# Mutating a nanobody against a CENP-V/GFA domain-containing protein

The target is a CENP-V/GFA domain-containing protein from Ascomycota.

Target sequence: MRTGYCEVPHTDRGNHSVAGIVTDEFLDFSASRGNDLRQAGLTNGCKWCLCVSRWKEAFDARTGDADPKVPKVVLRATNESALKGVPIDALTKFAVDAEAPNATSSS

Starting nanobody, numbered sequentially along the chain: QVQLQESGGGLVQPGGSLRLSCAASGSISDYDLMGWYRQAPGKQREPVAISRYRGSPLYAEPVKGRFTISRDNAQNKVYLQMNSLKPEDTAVYYCWLRDVERRSVSWGQGTQVTVSS

Every structure and effect described here is a prediction, with no binding measurements behind it.

## Design 1: R52S/R54A/Y59W

With R52S/R54A/Y59W, predicted binding is reduced relative to the starting nanobody, our first template. The mutations remove two positive charges from CDR2 and enlarge an aromatic side chain. Neither nanobody can be placed reliably on the target, so contacts cannot explain the difference.

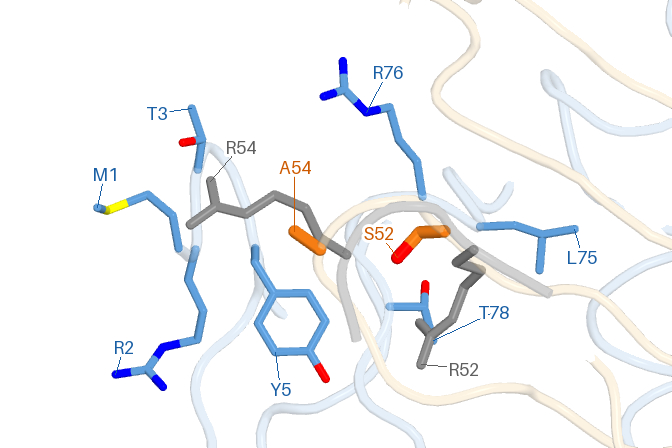
R52S and R54A with target Tyr5, Leu75, Arg76 and Thr78; old side chains are gray, new ones orange and target residues blue. The close-ups each come from a single predicted structure, whose polar contacts are dashed; a bond that most other predictions lack is treated as absent in the text.

## Design 2: R52S

R52S alone is also disfavored by the calculation. Serine lacks the reach and charge of arginine, but the binding geometry remains too uncertain to say which matters. Arg52 stays.

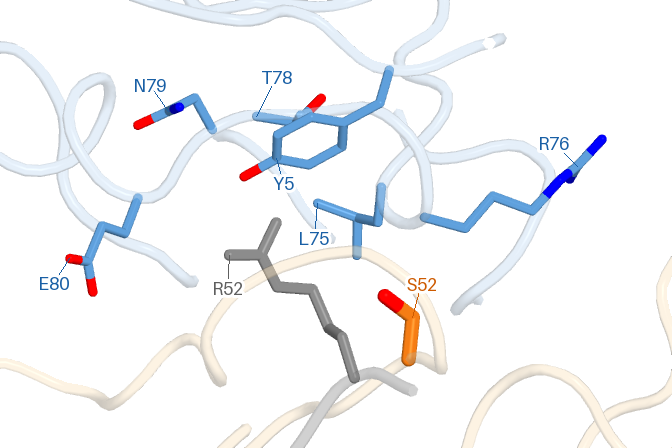
R52S with target Leu75, Arg76, Thr78 and Glu80.

## Design 3: G55L

G55L is expected to reduce affinity. Leucine adds hydrophobic bulk to CDR2 and restricts the backbone more than glycine does. Again there is no dependable model of the complex to interpret, and the template is kept.

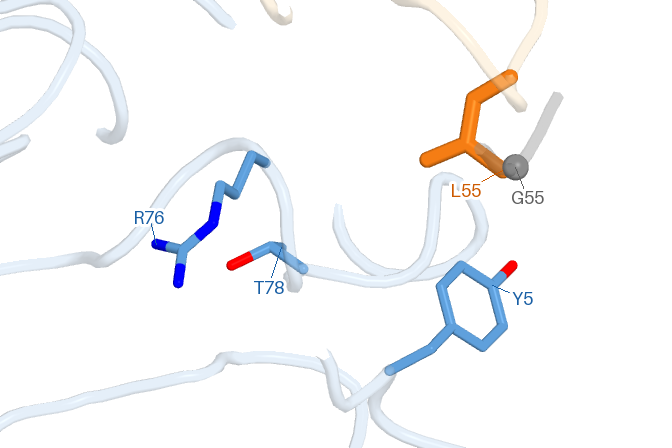
G55L with target Tyr5, Arg76 and Thr78.

## Design 4: R98Y

Predicted binding is improved by R98Y, which becomes the template. A defined pose now emerges, with Tyr98 of CDR3 lying against target Asp97. The rigid ring may offer a better packing surface than a flexible arginine, although we have no reliable earlier pose for comparison.

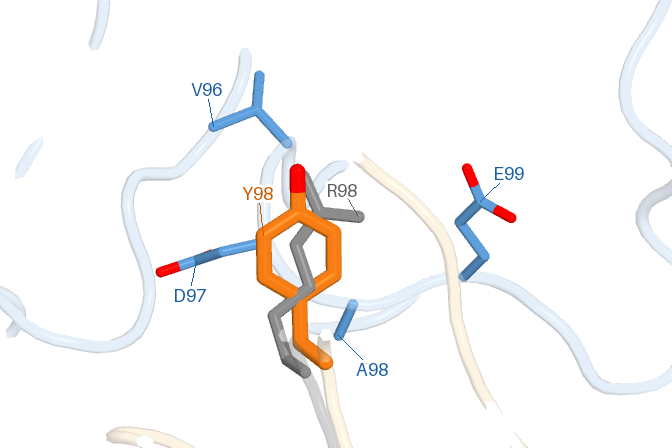
R98Y with target Val96, Asp97, Ala98 and Glu99.

## Design 5: V100Y

V100Y is expected to enhance affinity and is carried forward. Val100 in CDR3 has no persistent contact, whereas tyrosine packs against target Arg76 and Asp97 and hydrogen-bonds to Asp97. A long aromatic side chain with a polar tip plausibly suits this charged patch.

Elsewhere, binder Arg54 gains a salt bridge to target Glu7, and binder Ser56 settles against target Glu80. Binder Asp32 loses contact with target Arg76, as do binder Tyr37 and Arg45 with target Pro101.

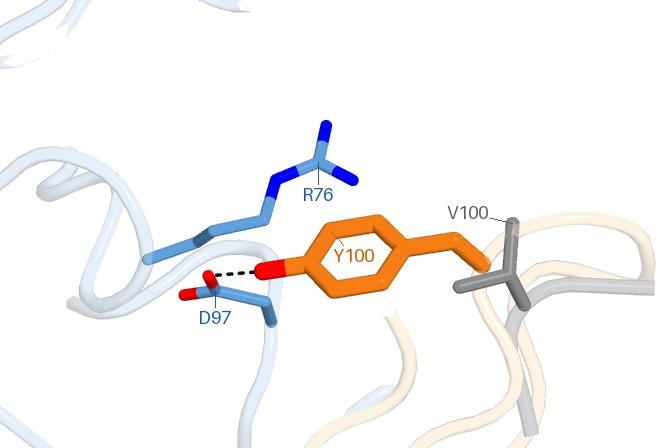
V100Y with target Arg76 and Asp97.

## Design 6: S56R/L58Y

The calculation strongly disfavors S56R/L58Y. In the template's CDR2, Ser56 hydrogen-bonds to target Glu80, and Leu58 rests on target Glu80, Leu83 and Ile88. With both enlarged, the pose is no longer well defined. Crowding may outweigh any attraction between arginine and glutamate, but the two mutations cannot be separated.

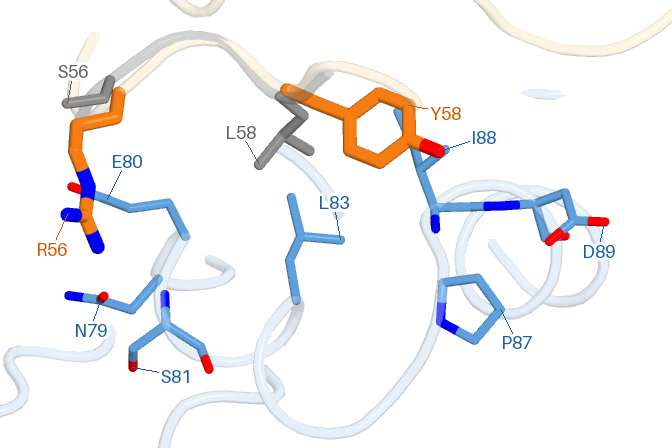
S56R and L58Y, laid onto the template's pose, with target Glu80, Leu83 and Ile88.

## Design 7: Y31M/L33Y/W96L

Predicted binding is greatly reduced for Y31M/L33Y/W96L. In the template, Tyr31 of CDR1 only grazes target Arg76, while Leu33 sits against target Leu75, Arg76 and Asp97. Trp96 of CDR3 covers target Ala98. The variant has no reliable pose, perhaps because it adds bulk in a snug spot at 33 and removes packing surface at 96.

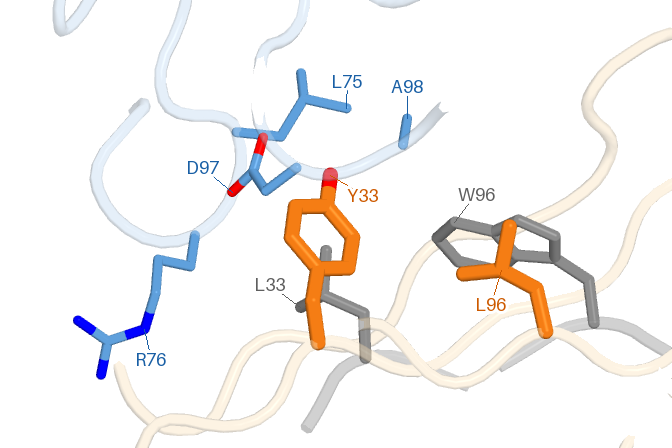
L33Y and W96L with target Leu75, Arg76, Asp97 and Ala98.

## Design 8: I50F/Y98R

I50F/Y98R leaves predicted binding essentially unchanged, and the template stays. Ile50 in CDR2 touches only target Ile88; phenylalanine also reaches target Leu75, Thr92 and Ala98. Binder Arg98 still packs on target Asp97, but trades tyrosine's hydrogen bond to the target Val96 backbone for a salt bridge to target Glu99.

The pose shifts. Binder Tyr37 engages target Glu99 and binder Asp32 returns to target Arg76. Lost are the contacts of binder Leu33 with Arg76 and binder Pro47 with Ile88, along with the Tyr100 hydrogen bond. Gains and losses appear to cancel.

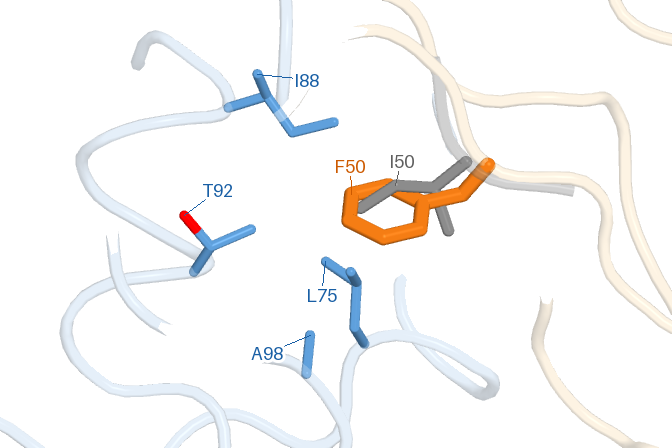
I50F with target Leu75, Ile88, Thr92 and Ala98.

## Design 9: R52E/Y100F

R52E/Y100F is expected to reduce affinity sharply. The template's Arg52 hydrogen-bonds to the backbone of target Leu75 and Thr78 and forms a salt bridge with target Glu80. Glutamate cannot donate those bonds and reverses the charge, while Phe100 lacks the hydroxyl for bonding to target Asp97. Either change could explain why the pose becomes uncertain.

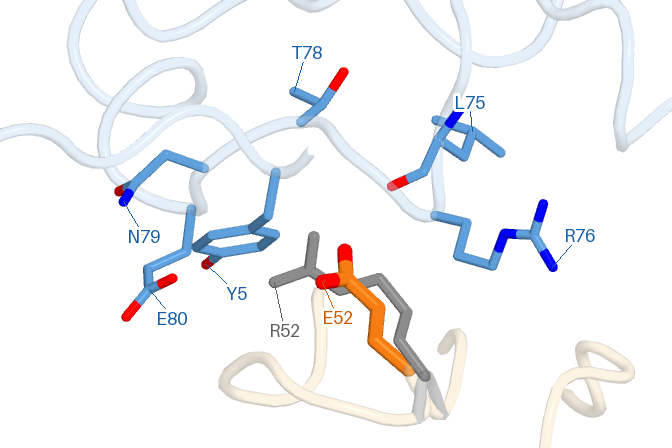
R52E, laid onto the template's pose, with target Leu75, Thr78 and Glu80.

## Design 10: I28V/D30S/G55L

I28V/D30S/G55L is favored by the calculation and becomes the template. CDR1 positions 28 and 30 make no lasting target contact before or after. Gly55 only brushes target Tyr5 and Glu80, whereas Leu55 packs against target Tyr5 and Ala77. Binder Asp32 regains target Arg76, although the salt bridges of binder Arg52 and Arg54 disappear, as does Ser56's packing on target Glu80.

The new hydrophobic contact is a tempting explanation, but G55L alone is disfavored in Design 3. Its value may depend on the CDR3 tyrosines or on the accompanying CDR1 mutations.

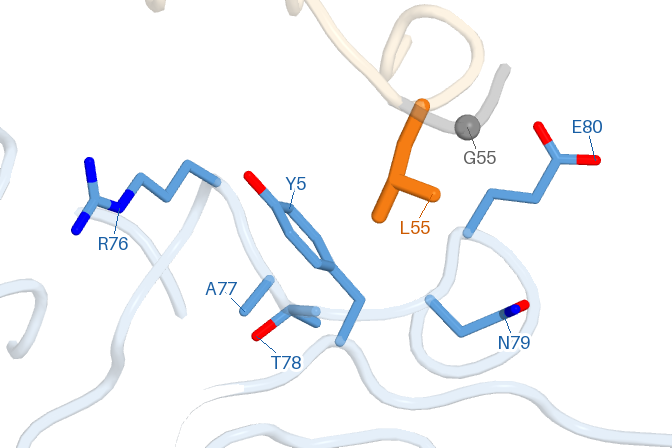
G55L with target Tyr5, Ala77, Thr78 and Glu80.

## Design 11: R52H/S56K/L58Y

Predicted binding is about the same with R52H/S56K/L58Y, so the template is retained. The pose, however, is different: these CDR2 positions leave the region around target Leu75, Glu80 and Ile88. His52 packs on target Phe29, Ser32 and Arg33, hydrogen-bonding to the latter two. The Lys56 backbone bonds to target Arg33, and Tyr58 lies against target Arg33 and Gly34. A similar outcome therefore does not show that the original site tolerates these residues.

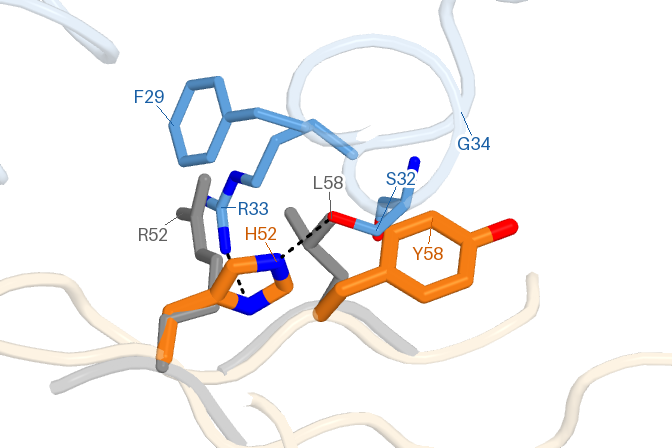
R52H and L58Y, with the old binder laid onto the new pose, beside target Phe29, Ser32, Arg33 and Gly34.

## Design 12: E101R/R103G

E101R/R103G is heavily disfavored by the calculation. Neither CDR3 position holds a steady target contact in either design, so direct interactions do not account for this. Elsewhere, binder Asp32, Arg54 and Ser56 lose their respective contacts with target Arg76, Tyr5 and Glu80. A change in loop shape or flexibility might be responsible.

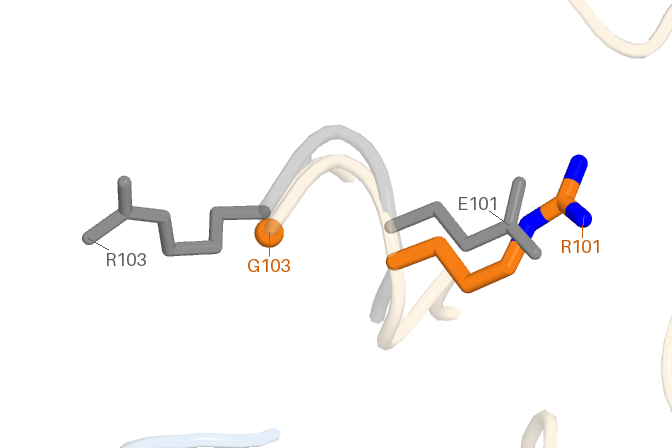
E101R and R103G, with no target residue near enough to be drawn.

## Design 13: D32S/S56D

With D32S/S56D, predicted binding is reduced. Binder Ser32 gives up the contact that aspartate makes with target Arg76. At binder position 56, a hydrogen bond to target Glu80 is replaced by an aspartate pressed against that like charge, which is probably repulsive. Binder Arg54 also leaves target Tyr5.

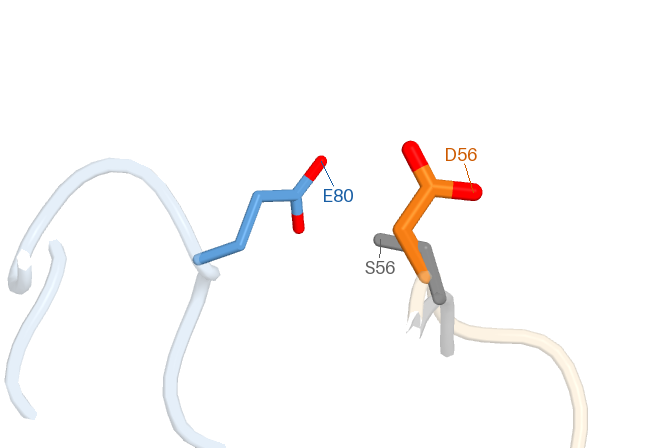
S56D with target Glu80.

## Design 14: V28I/Y100F/S104T

A large loss of affinity is expected from V28I/Y100F/S104T. Binder position 28 stays away from the target, and Thr104 in CDR3 picks up a contact with target Ser107. Phe100 keeps its place on target Arg76 but loses both packing and hydrogen bonding with target Asp97. The missing hydroxyl is a likely cause, though it is not tested alone.

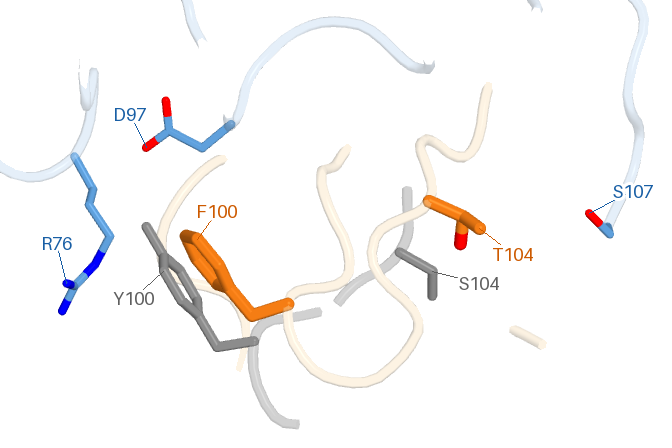
Y100F and S104T with target Arg76, Asp97 and Ser107.

## Design 15: Y100F/V105H

Predicted binding is much reduced by Y100F/V105H, and no trustworthy pose remains. Besides removing the Tyr100 hydroxyl, this design puts a larger, polar ring where Val105 of CDR3 packs against target Glu99. Every design containing Phe100 fares badly, which points to the hydroxyl without clearing the accompanying mutations.

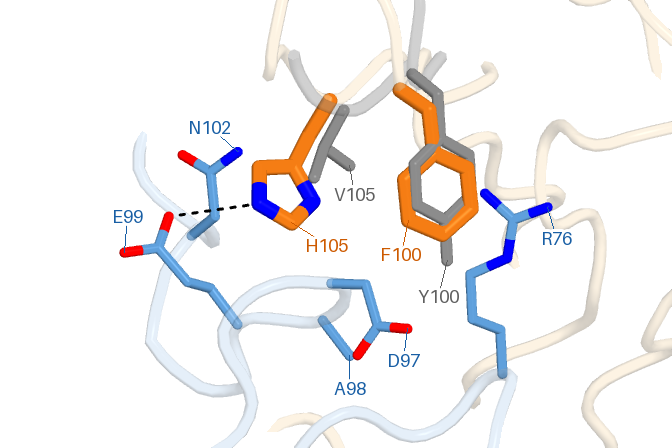
Y100F and V105H with target Arg76, Asp97, Ala98 and Glu99.

## Design 16: D32E/L33T/R52P

The calculation puts D32E/L33T/R52P far below the template. All three binder positions normally meet the target stretch from Leu75 to Thr78, and the variant cannot be positioned with confidence. Glu32 lengthens the side chain facing target Arg76, Thr33 is smaller and more polar than leucine, and Pro52 cannot donate arginine's hydrogen bonds. Their separate effects are unknown.

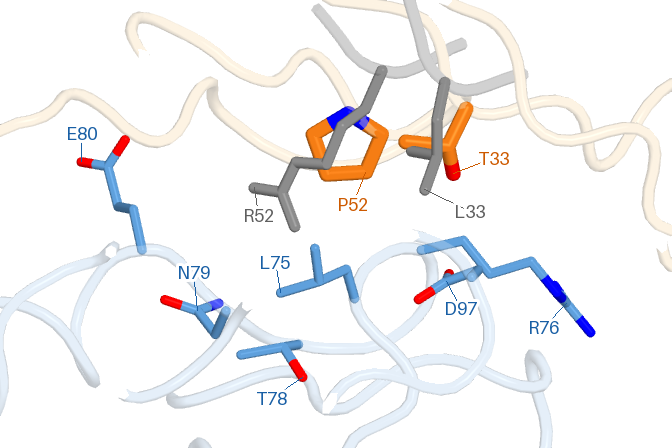
L33T and R52P with target Leu75, Arg76, Thr78 and Asp97.

## Design 17: L58V/V105Y

L58V/V105Y is expected to reduce affinity substantially. Valine may be too short to fill Leu58's place on target Glu80, Leu83 and Ile88, while tyrosine may be too bulky for Val105's place on target Glu99. Without a well-defined pose for the variant, both ideas remain inferences.

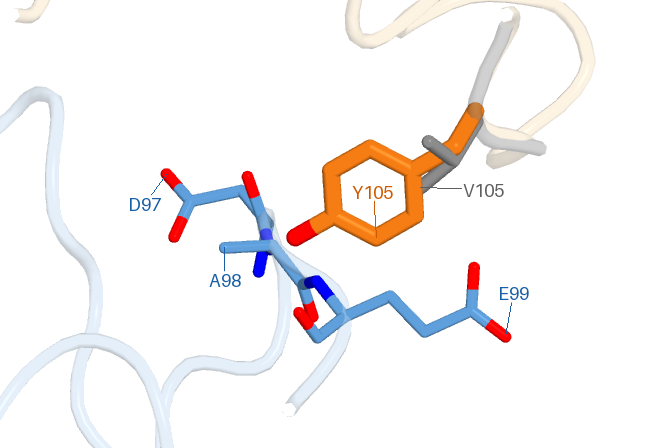
V105Y, laid onto the template's pose, with target Asp97, Ala98 and Glu99.

## Design 18: L33P/S104T

Predicted binding is improved with L33P/S104T, and both mutations are kept. Binder Pro33 preserves packing on target Arg76 and Asp97 but no longer reaches target Leu75. Position 104 has no stable contact as serine or threonine. Binder Arg52 now also packs on target Arg76, and binder Val105 on target Ala98. Proline may stiffen CDR1 in a suitable shape, though a contribution from Thr104 cannot be excluded.

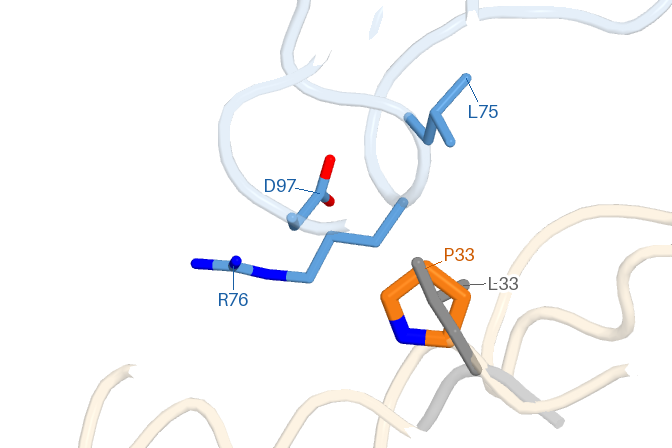
L33P with target Leu75, Arg76 and Asp97.

## What the predictions favor

Design 18 is the best overall, carrying I28V/D30S/L33P/G55L/R98Y/V100Y/S104T. Its predicted binding is greatly improved over the start, and its interface is modelled with moderate confidence.

Final sequence: QVQLQESGGGLVQPGGSLRLSCAASGSVSSYDPMGWYRQAPGKQREPVAISRYRLSPLYAEPVKGRFTISRDNAQNKVYLQMNSLKPEDTAVYYCWLYDYERRTVSWGQGTQVTVSS

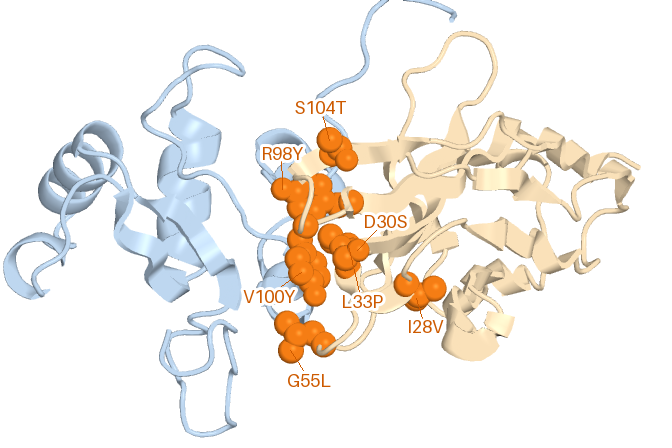
The final complex, with the target pale blue, the binder pale orange and side chains that differ from the start as orange spheres.

Around target Arg76 and Asp97, the predictions favor Asp32 and a compact Pro33 in CDR1, with tyrosines at 98 and 100 in CDR3. Each tyrosine improves predicted binding as a single mutation, although Tyr100 is not among the final model's established contacts. Nearby, binder Trp96 and Val105 supply hydrophobic packing on target Ala98, with Val105 also meeting Glu99.

In CDR2, the target appears to want long-reaching hydrogen-bond donation from Arg52 to its Leu75 and Thr78 backbone, and a small, neutral Ser56 beside its Glu80. Binder Leu58, Ile50 and framework Pro47 provide nonpolar surface around target Ile88. Binder Arg54 and Leu55 cover target Tyr5, with leucine favored only in combination with other mutations.

The calculations argue against removing Arg52 and, on the evidence of combined mutations, against an acid at 56, phenylalanine at 100, resizing Leu58 or placing a ring at 105. They also favor keeping binder Glu101 and Arg103, which may support the interface without touching the target.